Designing a minibinder against major sperm protein

A surface that mixes charged side chains, exposed backbone and aromatic rings poses an awkward chemical problem: a binder has to cover the nonpolar parts while compensating the polar groups for the water they lose. This site on major sperm protein from Rhabditida is such a surface, and the starting binder is a helical protein of 73 residues.

Target sequence: MSERNFQLNAQPRDKLIFSGDLNGETSATLHLTNRSDSRQAFKVKCTRNDIFKIRPAAGILDFGQSVDVIITFKPKSDYTPQSDRHHIGVYHIPAPEGSTCTGAWAEHYGPPQGEVRIKVFFEK

Starting binder: MFELIKGLVYYFIYNIAPSDSGLSNEEIKELFAELMNKYKKYLTKEELRELIEIFKYYSDSEYDEEFFEKLLQ

Predicted complex (target, then binder):
């Protein structure tokens, strides 16, 4: 996979840790910065849409711009939190000047320019 | 033909099945299967397997190998 082509900075990079009361909704923050010299459209994806909510799940970052992506763990009666079983994927493509995020992705019919996966961990 | 269908798989991943679509993982897998079944007759098994691997990687669908084996039939 093309992790060497990842043009954003992601903090954390190694693991995203959910801590606190895991019987309620718990959030973790993923900070993204565009360190490339071009406008980038990003998307953030998760292993399970039913237990993770991502806001924002997509956006545009100009050169040097940052965003905080809030990932919220939503407890389910039939799921027990398991560390290192899930990932948050971050993907980006160049966004032409004047394009919307939706427009840039709707015109992209190949692999992303760059990508990274960040492991999910749970701590009490 | 394969490259066009591969492009449609990427389009599906980005635009039909994003994490904020409101669709469950099961609904997304079913929609992907519908897409593959529509184009399956234009694909070798090796080509279909490549498209499935693309979907699995970008959808993070690591836990349902039986579903994908049935698609390969």
């Amino acid at each position: 996979m093309s992790e060497r082509n990842f043009q954003l900075n992601a903090q954390p990079r190694d693991k995203l840790i959910f801590s606190g009361d895991l019987n309620g909704e718990t959030s973790a923050t993923l900070h993204l910065t565009n360190r490339s010299d071009s406008r980038q459209a990003f998307k953030v994806k998760c292993t399970r849409n039913d237990i993770f909510k991502i806001r924002p799940a997509a956006g545009i970052l100009d050169f040097g711009q940052s965003v905080d992506v809030i990932i919220t763990f939503k407890p389910k009666s039939d799921y027990t939190p398991q560390s290192d079983r899930h990932h948050i994927g971050v993907y980006h493509i160049p966004a032409p000047e004047g394009s919307t995020c939706t427009g840039a992705w709707a015109e992209h019919y190949g692999p992303p320019q760059g990508e990274v996966r960040i492991k999910v961990f749970f701590e009490k | 033909m394969f490259e066009l269908i591969k492009g449609l798989v990427y389009y599906f991943i980005y635009n039909i099945a994003p994490s904020d679509s409101g669709l469950s993982n099961e609904e997304i897998k079913e929609l992907f299967a519908e897409l593959m079944n529509k184009y399956k007759k234009y694909l070798t098994k090796e080509e279909l397997r490549e498209l499935i691997e693309i979907f699995k990687y970008y959808s993070d669908s690591e836990y349902d190998e039986e579903f994908f084996e049935k698609l390969l039939q």

All structures and outcomes here are computed, and none has been checked by experiment. Each mutant is made from and compared with the parent, the best design so far. Replacements are always in the binder.

1. The binder is changed by p.Leu23Phe + p.Tyr58Ile, and what follows is a large predicted loss of binding. Binder Tyr58, in helix 3, lies against target Tyr91, Pro112 and Glu115 and hydrogen-bonds to the glutamate, whereas isoleucine hardly reaches the surface. Binder loop residue 23 keeps its backbone hydrogen bond to target Asn49. The missing tyrosine is the likelier culprit, though the pair cannot be separated, and the parent stays.

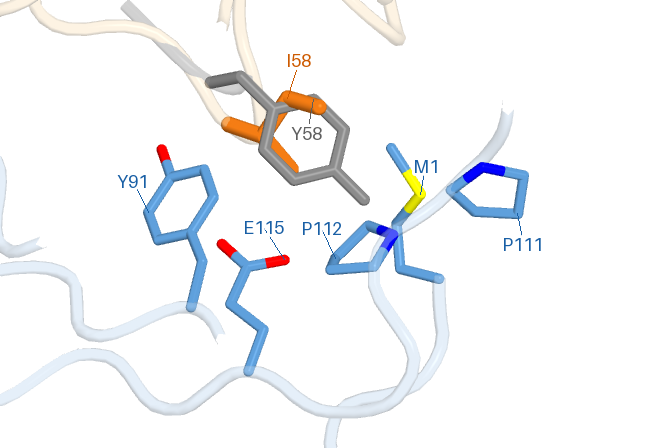
The p.Tyr58Ile site, with the old side chain gray, the new one orange, and target residues including Tyr91, Pro112 and Glu115 blue. Each close-up shows one of several predicted models, with close polar atoms joined by dashes; some don't hold up in repeat predictions, and the text doesn't count them.

2. Predicted binding after p.Gly7Glu is worse than the parent's. Binder Gly7, in helix 1, only grazes target Tyr109. Glutamate packs against that ring, but binder Tyr10 loses its own contact with it, and binder Asn15 loses its hydrogen bond to the backbone of target Trp105. The added side chain seems to cost its neighbours more than it contributes.

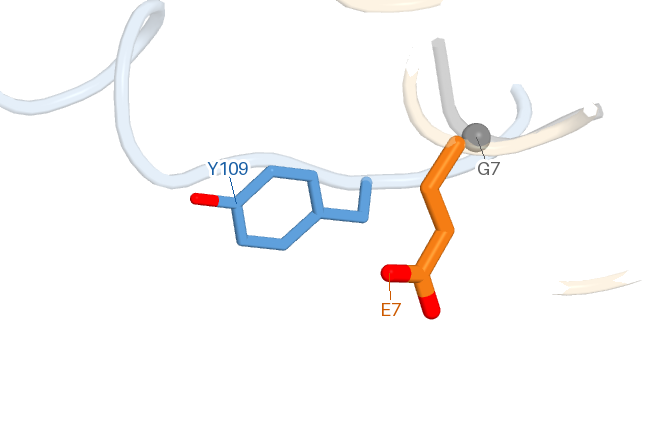
The p.Gly7Glu site beside target Tyr109.

3. Given p.Gly7Phe, the mutant is expected to fall short of the parent. Phenylalanine also reaches target Tyr109, and binder Glu3 and Ser19 gain hydrogen bonds to target Tyr109 and Asn49, respectively. Yet binder Tyr10 and Tyr11 both come off that ring, and binder Asn15 again loses its bond. Similar damage from such different side chains suggests crowding, and glycine is kept.

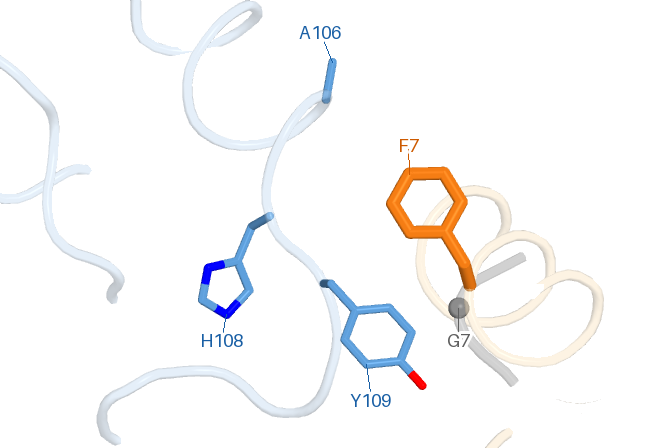
The p.Gly7Phe site with target Ala106, His108 and Tyr109.

4. With p.Ser19Tyr + p.Asp64Glu, the predicted result is stronger binding. Binder Ser19, in the loop after helix 1, offers a hydrogen bond to the backbone of target Cys46. Tyrosine instead settles among target Cys46, Asn49, Lys53, Ile54 and Ala57 and bonds to the backbone of Phe52 and Ile54, combining burial with polar pairing. Binder residue 64 has no lasting target contact in either form, so the tyrosine is the more plausible source of the gain. Both replacements carry forward.

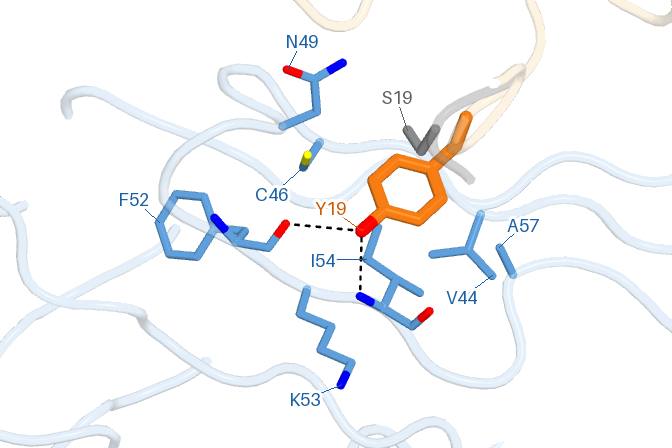
The p.Ser19Tyr site with target Cys46, Asn49, Phe52, Lys53, Ile54 and Ala57.

5. Modelled binding after p.Asn15Asp + p.Tyr57Arg is far worse than the parent's. In the parent, binder Asn15 bonds to the backbone of target Trp105 and Ala106, and binder Tyr57, in helix 3, engages target Glu115 and Arg117. The mutant cannot be placed reliably, so there are no new contacts to interpret. Aspartate cannot donate hydrogen bonds as an amide does, and arginine brings positive charge near target Arg117; either might matter. Neither is kept.

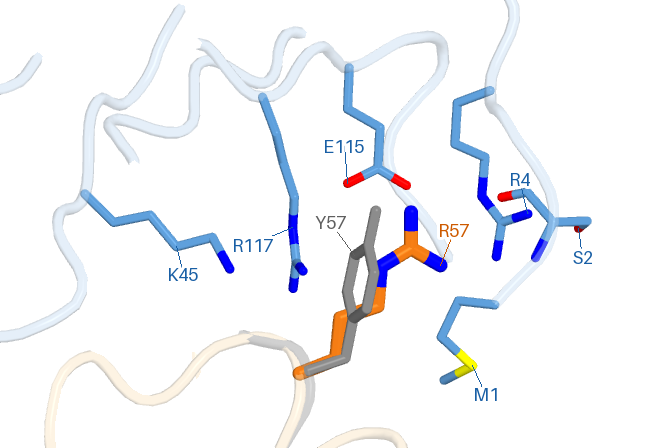
The p.Tyr57Arg site, with the mutant laid onto the parent's pose, near target Arg4, Lys45, Glu115 and Arg117.

6. Given p.Tyr14Phe + p.Ser61Gly, the mutant is expected to surpass the parent. Without its hydroxyl, binder residue 14 in helix 1 gives up a bond to the backbone of target Gly110. It keeps its backbone bond to target Lys43 and its packing with Tyr91 and Trp105, while trading target His108 for Lys45 and Pro112. A plain ring may sit better in this largely nonpolar patch. Binder loop residue 61 only skims the target either way, although glycine could ease the loop's geometry. The credit cannot be divided, and both enter the new parent.

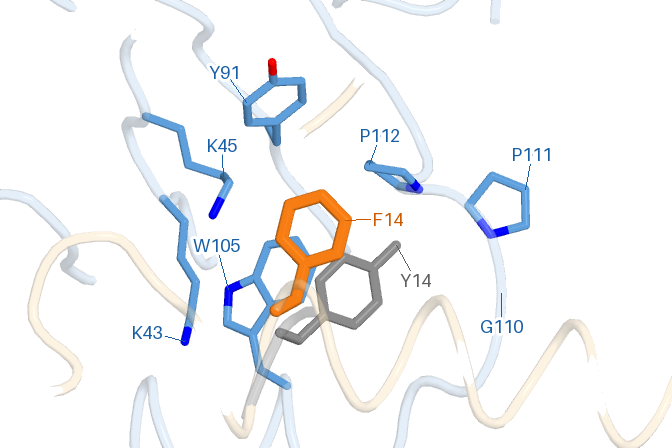
The p.Tyr14Phe site with target Lys43, Lys45, Tyr91, Trp105, Gly110 and Pro112.

7. Helix 1 is changed by p.Leu8Ile + p.Tyr10Val, and predicted binding is impaired. Binder Leu8 rests on target Tyr109, and binder Tyr10 covers target Gly110 and Pro111. Isoleucine loses the first contact, valine scarcely makes the second, and binder Tyr11 also leaves target Tyr109. These beta-branched residues probably lack the necessary reach, and they generally suit helices less well. The parent stands.

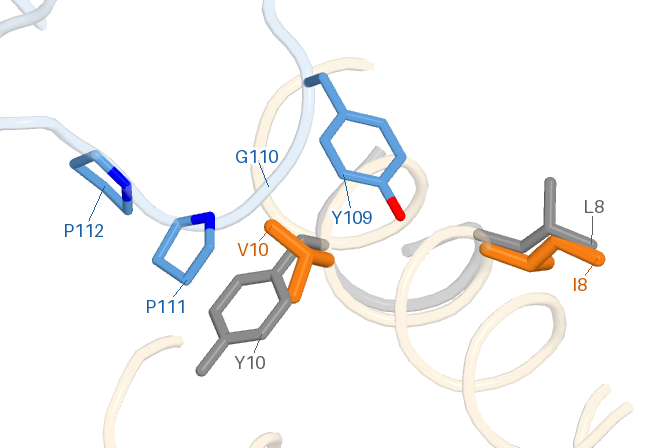
The p.Leu8Ile + p.Tyr10Val sites with target Tyr109, Gly110, Pro111 and Pro112.

8. Computed binding after p.Glu34Lys is weaker than the parent's. Binder residue 34, in helix 2, makes no persistent contact with the target as either amino acid. Interactions shift elsewhere, including loss of the bond from binder Asn25 to target Asn49, but the contacts give no direct explanation. Added positive charge may be unwelcome near a site rich in lysine and arginine. Glutamate stays.

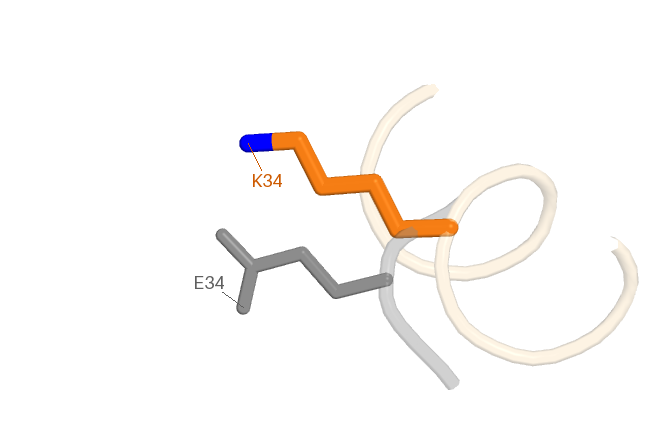
The p.Glu34Lys site, with no target residue close enough to be drawn.

9. Given p.Asn25Gln + p.Asp60Phe, the mutant is expected to fall far short of the parent. Binder Asp60, in the loop after helix 3, forms a salt bridge with target Lys45 and hydrogen bonds to the backbone of Cys46 and Asn49. Phenylalanine lies against target Lys45, Cys46, Thr47, Gly89 and Arg117 but makes none of those polar links. In binder helix 2, Gln25 loses the bond that asparagine makes to target Asn49. Both losses may contribute, and the pair is dropped.

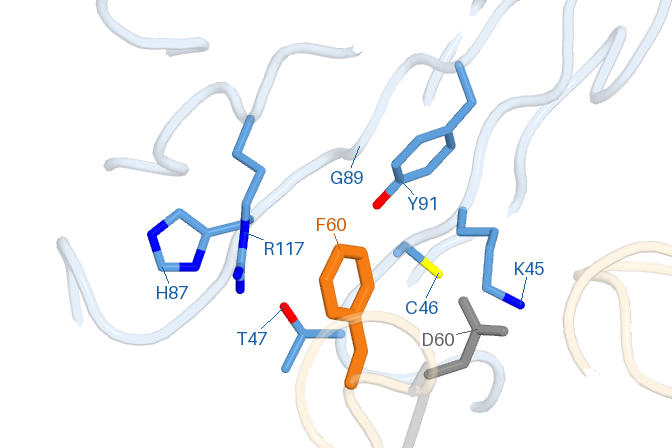
The p.Asp60Phe site, with the parent laid onto the new pose, near target Lys45, Cys46, Thr47, Gly89 and Arg117.

10. The replacement p.Glu62Trp brings a large predicted impairment. Binder Glu62, a loop residue, forms salt bridges with target Arg48 and Arg85. Tryptophan leans on target Thr47 and Arg48 but has no charge to offer, and binder Asn25 and Tyr57 lose hydrogen bonds too. Extra surface apparently cannot make up for the ion pairs, so the parent is unchanged.

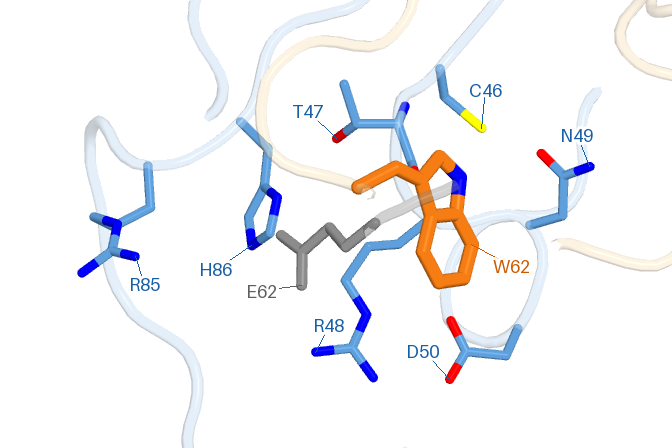
The p.Glu62Trp site with target Thr47, Arg48 and Arg85.

11. Predicted binding after p.Tyr10Leu + p.Asp60Ala is poorer than the parent's. Binder Leu10 still covers target Gly110 and Pro111, though binder Leu8 and Tyr11 slip off target Tyr109. Binder Ala60 touches target Lys45 and Cys46 without the aspartate's salt bridge or hydrogen bonds. That polar loss is a reasonable explanation, but the change in helix 1 may share the blame. Neither replacement is retained.

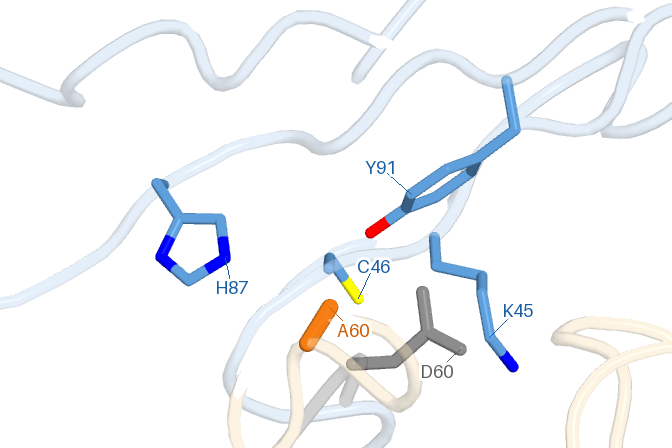
The p.Asp60Ala site, with the parent laid onto the new pose, near target Lys45, Cys46, His87 and Tyr91.

12. With p.Tyr57Trp + p.Tyr58Trp, the mutant is expected to bind far less well than the parent. Binder Trp57 packs against target Tyr91, Glu115 and Arg117, while binder Trp58 leaves the tyrosine's place at target Tyr91, Pro112 and Glu115 and rests on Lys45. Neither indole preserves the tyrosines' hydrogen bonding to target Glu115. The bulkier pair probably cannot fit in the same arrangement, and it is discarded.

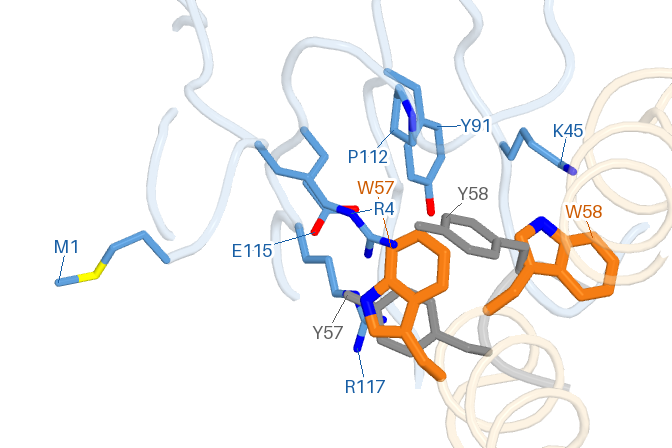
The p.Tyr57Trp + p.Tyr58Trp sites with target Lys45, Tyr91, Pro112, Glu115 and Arg117.

13. The binder is changed by p.Tyr19Ser, and modelled binding weakens. Serine bonds to the backbone of target Val44, but the ring's broad packing and the bonds to target Phe52 and Ile54 disappear. This reversal isolates binder position 19 and supports crediting its tyrosine for the gain in mutant 4. Tyrosine remains.

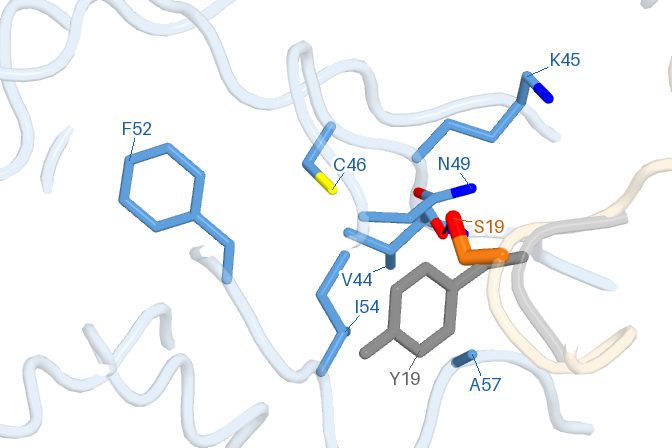
The p.Tyr19Ser site with target Val44, Cys46, Asn49, Phe52, Ile54 and Ala57.

14. Binding after p.Glu62Gln is predicted to be worse than the parent's. Glutamine finds hydrogen bonds to the backbone of target Cys46 and Thr47 but forfeits the salt bridges to Arg48 and Arg85. Because it is nearly the size of glutamate, it argues more cleanly than tryptophan does that charge matters at binder position 62. The glutamate is kept.

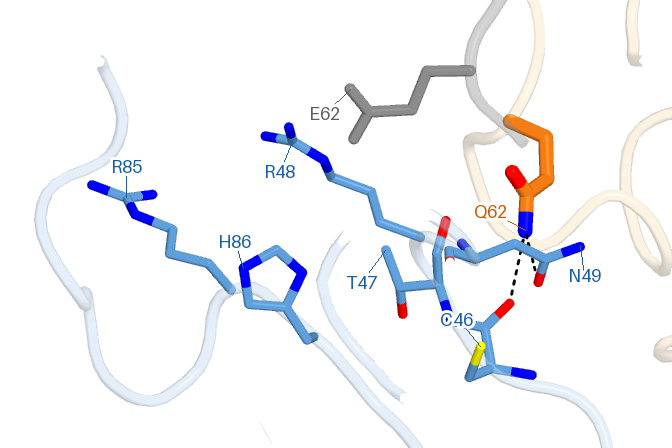
The p.Glu62Gln site with target Cys46, Thr47, Arg48 and Arg85.

15. Given p.Asp60Tyr, the mutant is expected to trail the parent by a wide margin. The ring lies on target Thr47 and Asn49, while the salt bridge to target Lys45 and the bonds to the Cys46 and Asn49 backbone are gone. With no second replacement involved, the loss traces to binder position 60, which seems to need a compact carboxylate. Aspartate stays.

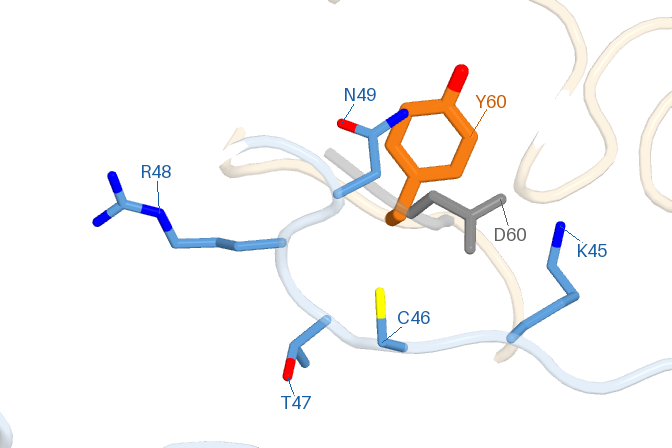
The p.Asp60Tyr site with target Lys45, Cys46, Thr47, Arg48 and Asn49.

16. The replacement p.Tyr57Asp brings a predicted gain in binding. Binder Tyr57 hydrogen-bonds to target Glu115 and Arg117 and packs against the arginine, whereas aspartate only brushes target His87 and Arg117. The contacts therefore do not explain the improvement. Longer-range attraction to this basic surface is one possibility, and relief of crowding is another. This mutant becomes the parent.

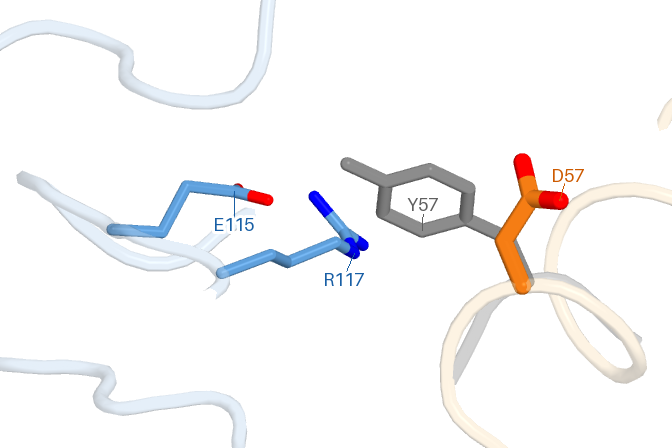
The p.Tyr57Asp site with target Glu115 and Arg117.

17. Computed binding after p.Tyr58Asp is far worse than the parent's. Binder Asp58 forms a salt bridge with target Lys45, but binder Asp60 loses its own, so the lysine merely changes partners. The tyrosine's packing with target Tyr91, Pro112 and Glu115 vanishes, as does its bond to the glutamate. A new bridge from binder Asp57 to target Arg117 evidently does not compensate, and tyrosine is retained.

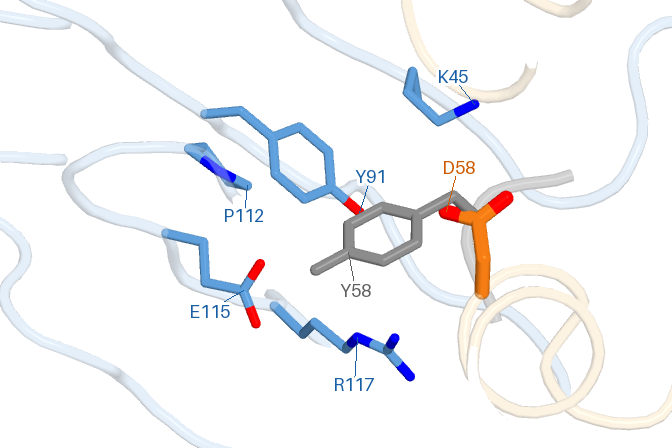
The p.Tyr58Asp site with target Lys45, Tyr91, Pro112, Glu115 and Arg117.

The best design overall is mutant 16, which carries p.Tyr14Phe + p.Ser19Tyr + p.Tyr57Asp + p.Ser61Gly + p.Asp64Glu. It is predicted to bind far better than the starting binder, and its interface is modelled with confidence.

Final binder: MFELIKGLVYYFIFNIAPYDSGLSNEEIKELFAELMNKYKKYLTKEELRELIEIFKDYSDGEYEEEFFEKLLQ

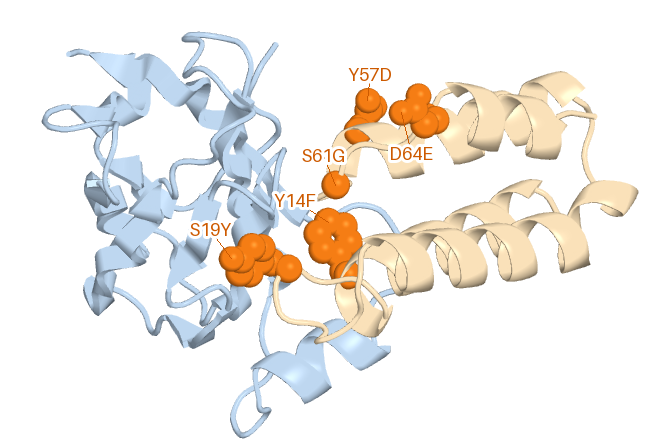
The whole final complex, with the target pale blue, the binder pale orange, and side chains that differ from the start as orange spheres.

For this target, the predictions favor well-fitted aromatic rings supported by acidic loop residues. Binder Tyr19 fills the site around target Cys46 and Ile54 and bonds to exposed backbone. Binder Tyr58 covers target Tyr91 and Pro112 while bonding to Glu115, and every mutant lacking it fares far worse. Binder Phe14 sits against target Tyr91 and Trp105, though its advantage is seen only together with binder Gly61. Along helix 1, the favored arrangement keeps binder Leu8, Tyr10 and Tyr11 against the target loop from Tyr109 to Pro111, with binder Gly7 leaving room and Asn15 offering an amide to the target backbone.

The predictions also favor carboxylates at binder positions 60 and 62, facing target Lys45 and Arg48, and prefer aspartate to tyrosine at binder position 57 despite its sparse contacts. They argue against neutralizing the acids at 60 and 62, especially with large rings, against adding bulk at binder position 7, and against lysine at binder position 34. A new contact is seldom favored when it displaces the packing or ion pairs already in place.